# Nanobody substitutions against a Comamonadaceae response regulator

The target is a response regulator from Comamonadaceae, possibly a single domain of the protein.

Target sequence: SGERPYRILVVEDSFLVVTLLEEIFEGLGWLFVGPATRVVDALDLARTGDFDAALLDVNLNGEMSWEVARVLAERGVPFVFSTGYNMKTVLPADLSGTAVISKPFRISDVADKIRETIAIRRAGK

Starting nanobody (VHH), numbered sequentially along the chain: EVQLVESGGGLVQPGGSLRLSCTTSTSIFRIFAMGWYRQAPGKQRELVASILNTGRTKYADSMKGRFTISRDNARNTVFLEMNNLTTEDTAVYYCNALLIGRGGEVAEYWGQGTQVTVSS

Here is the predicted structure of the unmutated complex.
């Protein structure tokens, strides 16, 4: 198409998952921003980076990504949470409407959810 | 069910070497990648090395040159050869694998860990 490829921030501490996502994004023509494996690094990118959406692991090796999500929300950047296996995750009240992908995930679900989240944001909702 | 079985850990003197291995049991999933992490007491878990089904490798910067990851695809086994060990390498070493099912389901599995202790 003639559209600029999506730029997606990835906040994820599993290197194998990151590597798979890089291949998926390459196949889609999307640009991979990151990865950020620690909250402090993710905050730096979230505050200043140029991207269309983010995929945020909720639990980065014991650190919760809530503040990263809040920075993105303040900037009006859409994002999707990713949760761990068999984890019961309670989102903070201010983030309770956020789209979530549970692990294990389907490859197509990741791309579709990101597209959906971008579309909702661009429609002004 | 998928199981990852680690072996090769133990006690070794500074300057010594160890070879860790990890075998993945699966008959229905495709193995995308395998890797090794480690966790020392009171520290966060950190990547050591990974290897794709294609043989492509990646190492954490601090491990480069001393550690070698390799794979025996026929046996679904990954190896970590660790040379010139120091007390800073003491940790529990975890094998992991990323598997892809027929419907494109992505699942990550972890071993129980194997202790490596470097001590004089």
């Amino acid at each position: 198409s003639g559209e600029r490829p999506y730029r997606i921030l990835v906040v994820e501490d599993s290197f194998l998952v990151v590597t798979l996502l890089e291949e998926i994004f390459e196949g889609l023509g999307w640009l991979f921003v990151g990865p950020a494996t620690r909250v402090v690094d993710a905050l730096d990118l979230a505050r200043t980076g140029d991207f269309d959406a983010a995929l945020l692991d909720v639990n980065l090796n014991g650190e919760m990504s809530w503040e990263v999500a809040r920075v993105l929300a303040e900037r009006g950047v859409p994002f999707v949470f990713s949760t761990g296996y068999n984890m019961k995750t309670v989102l903070p009240a201010d983030l309770s409407g956020t789209a979530v992908i549970s692990k294990p995930f389907r490859i197509s679900d990741v791309a579709d959810k990101i597209r959906e989240t971008i579309a909702i944001r661009r429609a002004g909702k | 069910e998928v199981q990852l079985v680690e072996s090769g850990g133990g006690l070794v003197q500074p300057g010594g070497s160890l070879r860790l291995s990890c075998t993945t049991s699966t008959s229905i999933f495709r193995i995308f990648a395998m890797g090794w992490y480690r966790q020392a007491p009171g520290k966060q878990r950190e990547l050591v090395a990974s290897i794709l089904n294609t043989g492509r490798t990646k190492y954490a910067d601090s491990m480069k040159g001393r550690f070698t990851i390799s794979r025996d695809n026929a046996r679904n086994t990954v190896f970590l050869e660790m040379n010139n060990l120091t007390t800073e390498d003491t940790a529990v070493y975890y094998c992991n694998a990323l598997l892809i099912g027929r419907g494109g389901e992505v699942a990550e599995y972890w071993g129980q860990g194997t202790q490596v202790t470097v001590s004089s």

All structures and binding effects described here come from computation rather than measurement.

## S50R and G104R

Carrying S50R and G104R, the binder is probably far weaker than the starting design, which remains the baseline. In that design, the binder's Ser50 in CDR2 rests against target Phe15, and Gly104 in CDR3 forms a backbone-to-backbone hydrogen bond with target Ile107. The mutant has no reliable docked structure, so its contacts are unknown. Both sites trade a very small residue for a long, positively charged one, and either could be responsible.

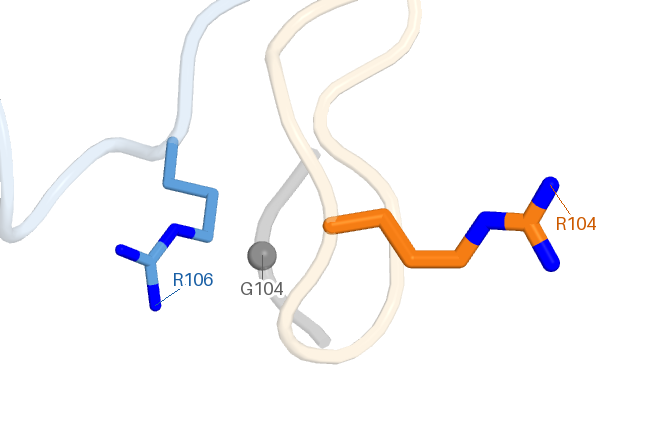
G104R near target Arg106, with the mutant overlaid on the earlier design's pose, the old side chain in gray, the new one in orange and the target in blue. Here and below, any dashes link polar atoms that lie close in one sampled model; the text follows the consensus of the predictions, so the two can differ.

## F32E and K58I

When F32E and K58I are introduced, the predicted complex is much weaker, and the baseline stands. The binder's Phe32 in CDR1 lies across target Thr19, Leu20 and Glu23, while Lys58 in CDR2 leans on target Phe15. The mutant cannot be placed on the target with confidence. Glutamate at 32 would remove an aromatic surface and bring a negative charge toward Glu23, a plausible penalty, although K58I may also contribute.

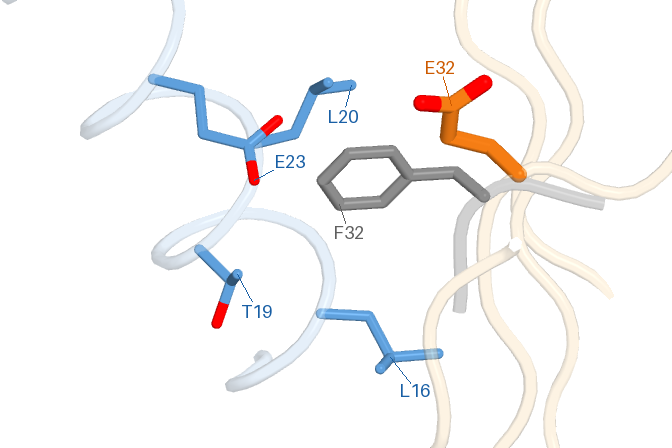
F32E with target Leu16, Thr19, Leu20 and Glu23.

## N96D

Bearing the N96D substitution, the binder is predicted to bind more strongly, and this mutant becomes the baseline. Position 96, at the base of CDR3, sits against target Leu16 both as asparagine and as aspartate. The side chain keeps nearly the same shape and acquires a negative charge. As the only substitution, it earns the credit, but the unchanged contact does not explain the gain.

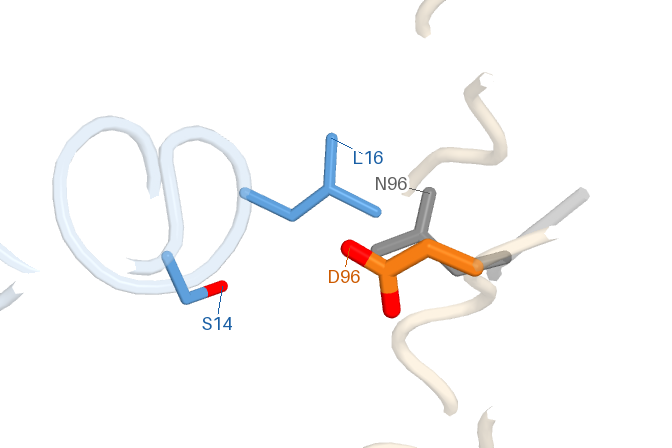
N96D with target Ser14 and Leu16.

## L98G and A107G

L98G together with A107G probably makes a far worse binder, and neither is kept. The binder's Leu98 in CDR3 covers a hydrophobic patch formed by target Leu16, Val17 and Leu20, whereas Ala107 only grazes target Pro104. No dependable binding pose emerges for the mutant. Losing the leucine side chain is the likelier cause, since it would leave that patch uncovered, though the added glycines could also loosen the whole loop.

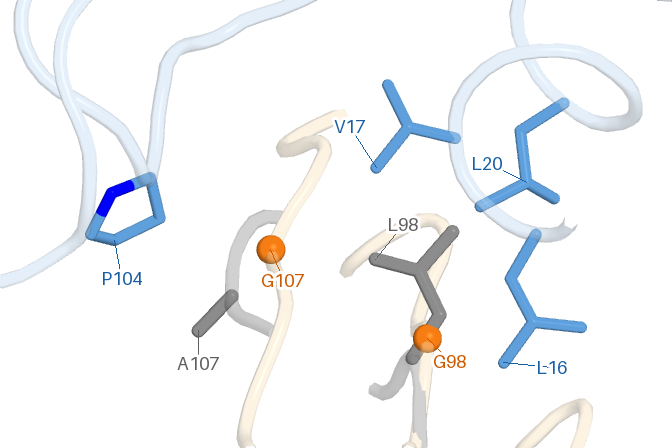
L98G and A107G with target Leu16, Val17, Leu20 and Pro104.

## F32Y and L52T

The complex between the target and the F32Y/L52T mutant is predicted to be tighter than the baseline's, so both substitutions are carried forward. The binder's Tyr32 retains the phenylalanine's contacts with target Thr19, Leu20 and Glu23, and adds a hydrogen bond to Glu23. Position 52 in CDR2 only brushes target Thr19, before and after. Elsewhere, the binder's Lys58 gains a salt bridge to target Glu22.

Tyrosine seems well suited to this stretch of helix, offering a ring to the leucine and a hydroxyl to the glutamate. Its effect cannot be separated from that of L52T, however.

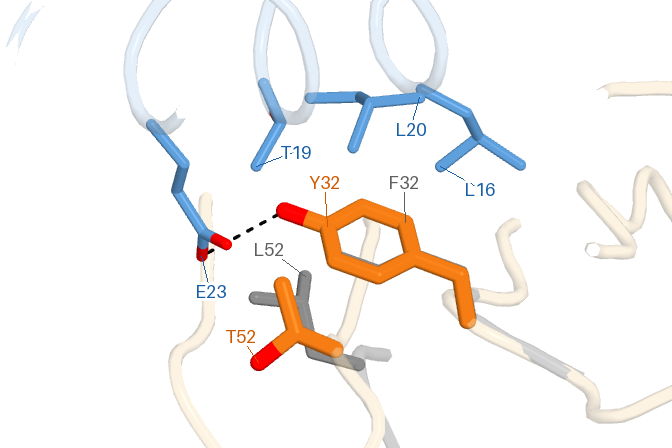
F32Y and L52T with target Leu16, Thr19, Leu20 and Glu23.

## G104L and E105N

With G104L and E105N, predicted binding suffers severely, and the baseline is unchanged. In CDR3, Gly104 bonds through its backbone to target Ile107, and the binder's Glu105 makes only glancing contact with target Phe105 and Arg106. The mutant's position on the target is too uncertain to yield contacts. This is another poor result involving Gly104, which suggests that the loop relies on a backbone shape that glycine adopts easily. Removing a negative charge near target Arg106 might matter too.

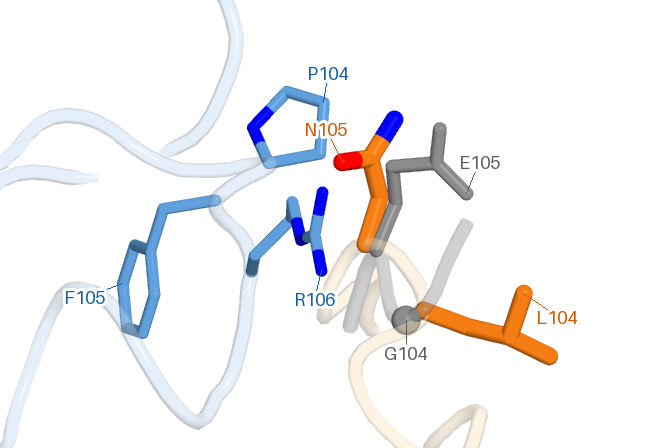
G104L and E105N with target Pro104, Phe105 and Arg106.

## S50M and E108D

Carrying S50M and E108D, the binder is probably weaker than the baseline, and both are dropped. Met50 settles against target Leu16, which the baseline's serine hardly reaches. In CDR3, the binder's Glu108 hydrogen-bonds to target Ser14, rests on target Tyr85 and bonds to it through the backbone. The shorter Asp108 gives up these interactions. It lies against target Ser14, Val17 and Lys103, forming a salt bridge with the lysine but also approaching the like charge of target Glu12.

Farther away, the binder's Tyr37 and Gln44 pick up contact with target Phe15 and Arg38 respectively, and its Arg45 forms a salt bridge with target Asp13. Meanwhile Tyr32 loses its packing on target Thr19, Leu20 and Glu23. The binder appears to shift, with the new contacts failing to repay the lost ones.

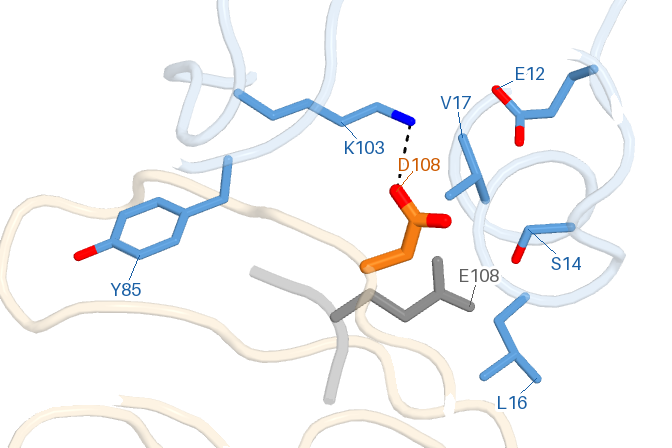
E108D with target Glu12, Ser14, Leu16, Val17, Tyr85 and Lys103.

## A33P and G104L

When A33P and G104L are introduced, the modelled complex is far weaker, so the baseline holds. Pro33 in CDR1 keeps the alanine's contact with target Leu16 and extends to target Thr19, which the binder's Tyr32 no longer rests on. Leu104 preserves the backbone hydrogen bond to target Ile107. These modest changes do not account for so large a drop. Backbone strain is a possibility, since both substitutions restrict the conformations their loops can take.

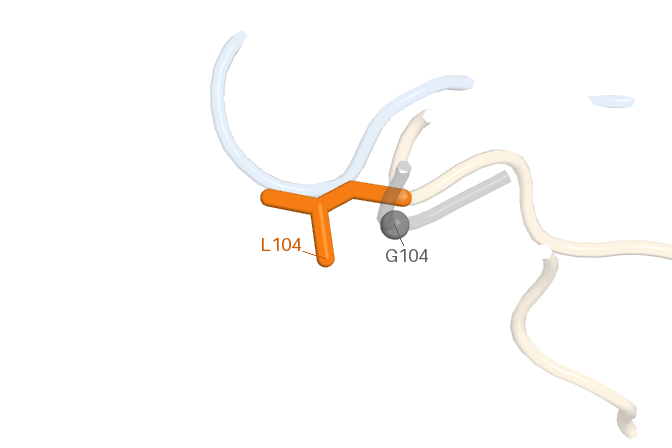
G104L, with no target residue near enough to be drawn.

## A97I and E108M

Bearing the A97I and E108M substitutions, the binder is expected to bind less strongly, and neither is retained. Position 97 in CDR3 stays at the fringe of target Leu16. Met108 moves against Leu16, abandoning the glutamate's interactions with target Ser14 and Tyr85. The binder's Tyr37 also loses its hydrogen bond to the backbone of target Phe15. In return, its Gln44 bonds to the backbone of target Asn61 and its Glu105 meets target Arg106.

Both replacements of Glu108 lose the Ser14 and Tyr85 hydrogen bonds. This suggests that the site needs both the reach and the polar tip of glutamate, though each mutant carries a second substitution.

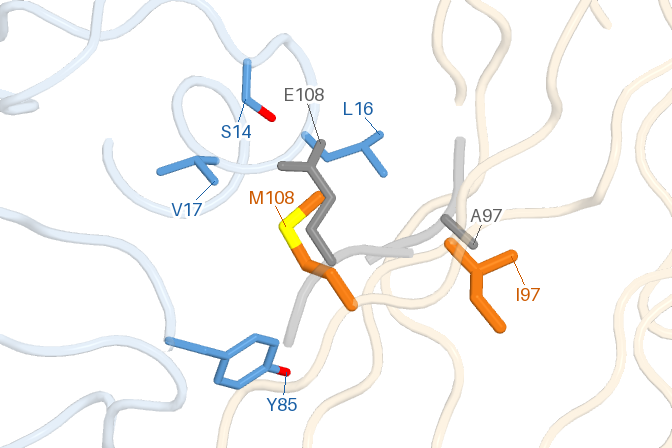
E108M and A97I with target Ser14, Leu16, Val17 and Tyr85.

## S50R and N53D

S50R together with N53D probably makes a better binder, and the pair joins the baseline. Where Ser50 hardly reaches target Leu16, Arg50 lies along Leu16 and Thr19 and hydrogen-bonds to Thr19. Position 53, also in CDR2, has no persistent target contact as either residue. The salt bridge between the binder's Lys58 and target Glu22 disappears.

Arginine plausibly fills a gap here, with its long stem against the leucine and its polar end at the threonine, although an indirect effect of N53D cannot be excluded. The result also points toward G104R as the problem in the first mutant, with the caveat that the baseline has changed since then.

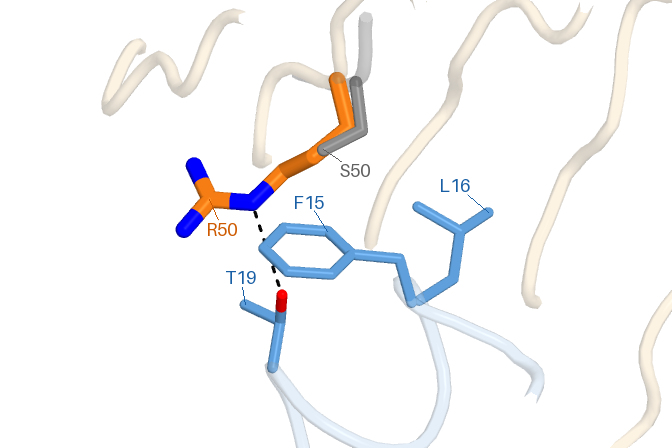
S50R with target Phe15, Leu16 and Thr19.

## Y32L

The complex between the target and the Y32L mutant is predicted to be less tight than the baseline's, so tyrosine stays. Leu32 still touches target Leu20 but loses Thr19 and Glu23, including the hydrogen bond to the glutamate. Distant hydrogen bonds also go, between the binder's Gln44 and target Arg38, and between its Gly104 and target Ile107. This single substitution shows that hydrophobicity alone does not replace Tyr32, whose ring and hydroxyl may help seat the whole binder.

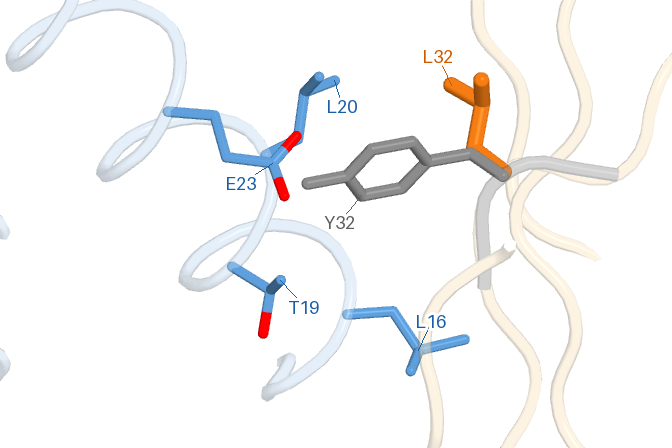
Y32L with target Leu16, Thr19, Leu20 and Glu23.

## R50K and A107V

With R50K and A107V, predicted binding suffers, and the baseline is kept. Like arginine, Lys50 contacts target Leu16 and hydrogen-bonds to target Thr19. It also lies against target Phe15 and bonds to its backbone, while the binder's Lys58 loses its own contact with Phe15. In CDR3, Ala107 rests on target Tyr85, but Val107 meets target Pro104 instead. Lysine's contacts look no poorer than arginine's, so the cost may lie in the lost Lys58 and Tyr85 contacts, but the cause is unresolved.

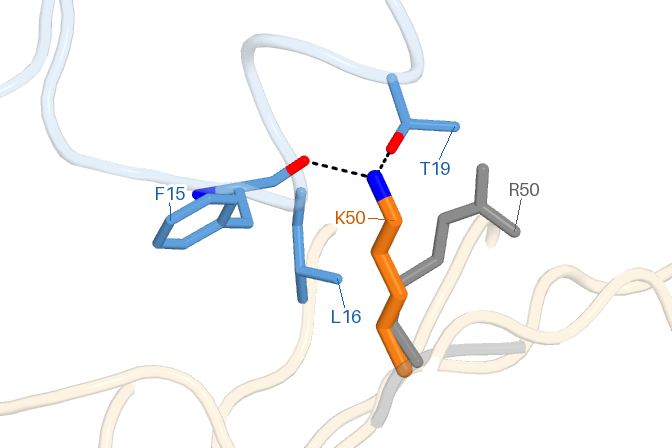
R50K with target Phe15, Leu16 and Thr19.

## A33W and M34H

Carrying A33W and M34H, the binder is probably much weaker than the baseline, and both are discarded. In CDR1, Ala33 sits directly against target Leu16, and Met34 only skims it. The mutant has no trustworthy pose. Tryptophan may be too large for the space the alanine occupies. Position 34 also usually points into a nanobody's core, where a polar histidine could disturb the fold.

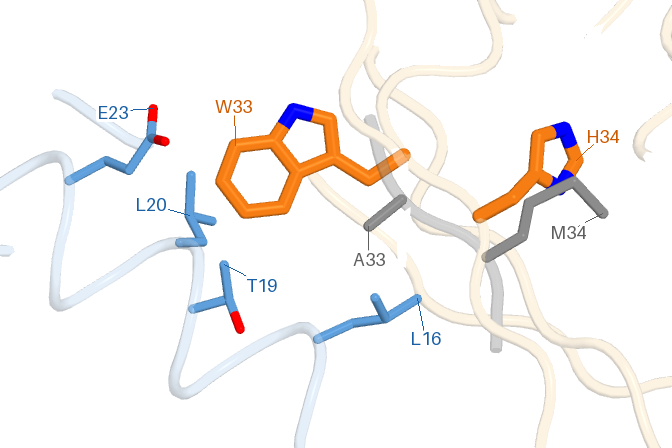
A33W and M34H with target Leu16, Thr19, Leu20 and Glu23.

## V106D and A107T

When V106D and A107T are introduced, the predicted complex is far weaker, leaving the baseline as it is. The binder's Val106 in CDR3 nestles among target Leu20, Phe105 and Ile107, and pairs its backbone with that of Phe105. Asp106 keeps the backbone bond and the Phe105 contact but loses Leu20 and Ile107. Thr107 leaves target Tyr85 and only grazes target Pro104. Hydrogen bonds from the binder's Gln44 to target Arg38 and from its Glu108 backbone to Tyr85 are lost as well. A carboxylate in a hydrophobic pocket is the most likely liability, with A107T possibly adding to it.

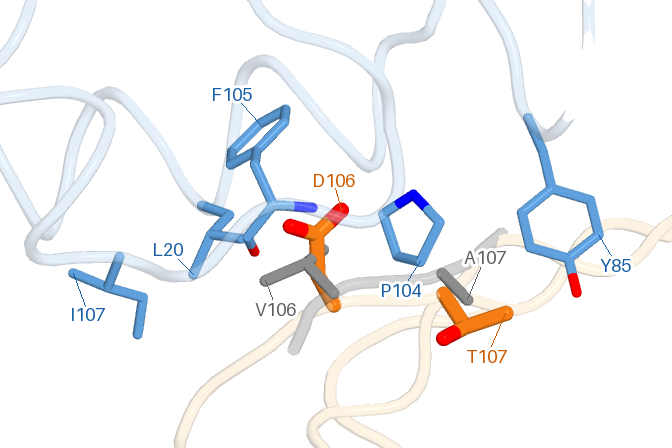
V106D and A107T with target Leu20, Tyr85, Pro104, Phe105 and Ile107.

## G103P

Bearing the G103P substitution, the binder is predicted to bind with about the same strength, and the baseline keeps its glycine. Gly103 in CDR3 makes a backbone hydrogen bond to target Arg106, whereas Pro103 has only slight contact with that residue. The binder's Glu105 gains contact with target Pro104. The hydrogen bond therefore seems dispensable, or its loss is offset by the new contact or a stiffer loop.

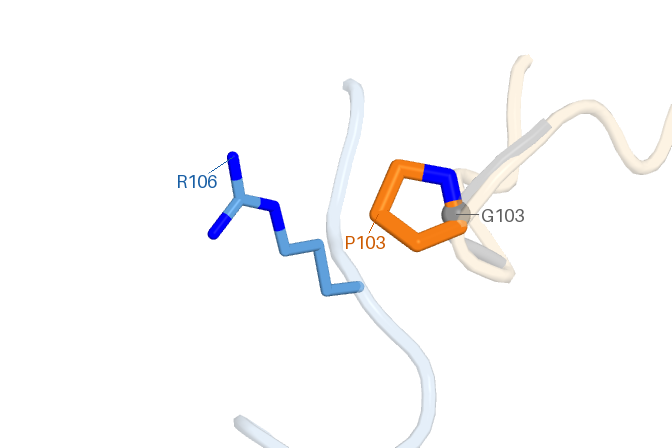
G103P with target Arg106.

## Y32V and R50K

Y32V together with R50K probably makes a far worse binder, and neither is adopted. Val32 has no lasting contact with the target, forfeiting the tyrosine's hold on Thr19, Leu20 and Glu23. Lys50 behaves as before, touching target Phe15 and Leu16 and hydrogen-bonding to Thr19 and the Phe15 backbone. The binder's Lys58 again loses Phe15. The drop is larger than with R50K/A107V or Y32L, consistent with valine being too short to reach the helix, though R50K may share the blame.

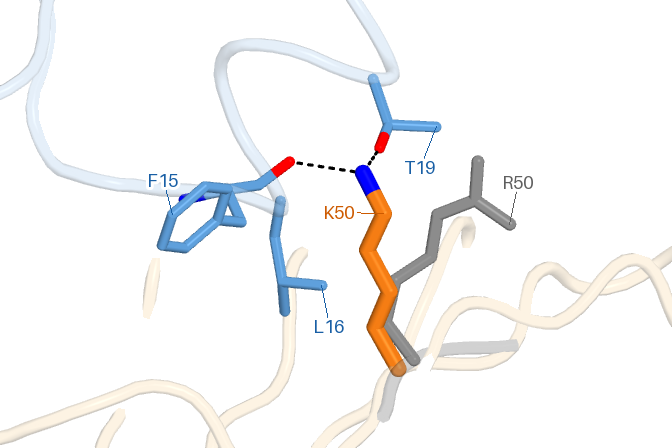
R50K with target Phe15, Leu16 and Thr19.

## Final design

The best design overall combines F32Y, S50R, L52T, N53D and N96D. It is predicted to bind far better than the starting nanobody, and its interface is modelled with confidence.

Final sequence: EVQLVESGGGLVQPGGSLRLSCTTSTSIFRIYAMGWYRQAPGKQRELVARITDTGRTKYADSMKGRFTISRDNARNTVFLEMNNLTTEDTAVYYCDALLIGRGGEVAEYWGQGTQVTVSS

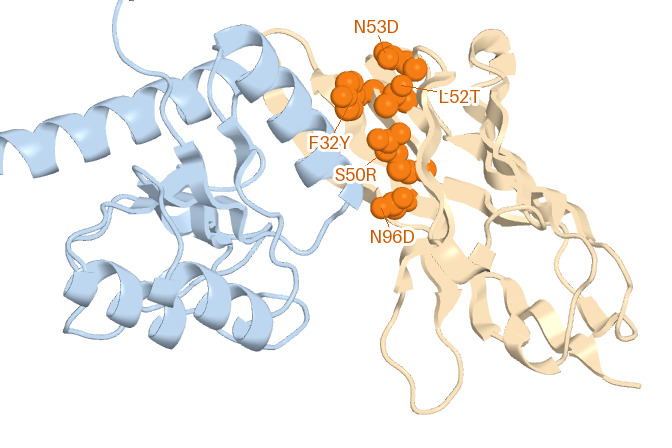
The whole final complex, with the target in pale blue, the binder in pale orange and the side chains that differ from the start as orange spheres.

## What the target wants from a binder

The predictions favor a binder that covers the target helix from Phe15 to Glu23. On the binder, this means tyrosine at 32 to span target Thr19, Leu20 and Glu23, a small residue at 33 against Leu16, and arginine at 50 to reach Leu16 and Thr19. Aspartate is preferred to asparagine at 96, for reasons the contacts leave open. The binder's Tyr37, Leu47 and Lys58 meet target Phe15, and its Gln44 bonds to target Arg38.

In CDR3, the predictions favor hydrophobic side chains at 98, 100 and 106, which together cover target Leu16, Val17, Leu20, Phe105 and Ile107. The binder's Gly104 and Val106 pair their backbones with target Ile107 and Phe105. Alanine at 107 fits against target Tyr85, and glutamate at 108 reaches target Ser14. Position 103 tolerates proline.

The substitutions to avoid are those that shrink or acidify the binder's residue 32, enlarge 33, strip the side chain from 98, put a charge at 106, or replace Gly104, Ala107 or Glu108. Most of these preferences are inferred from paired substitutions, and only those at 32, 96 and 103 have support from single ones.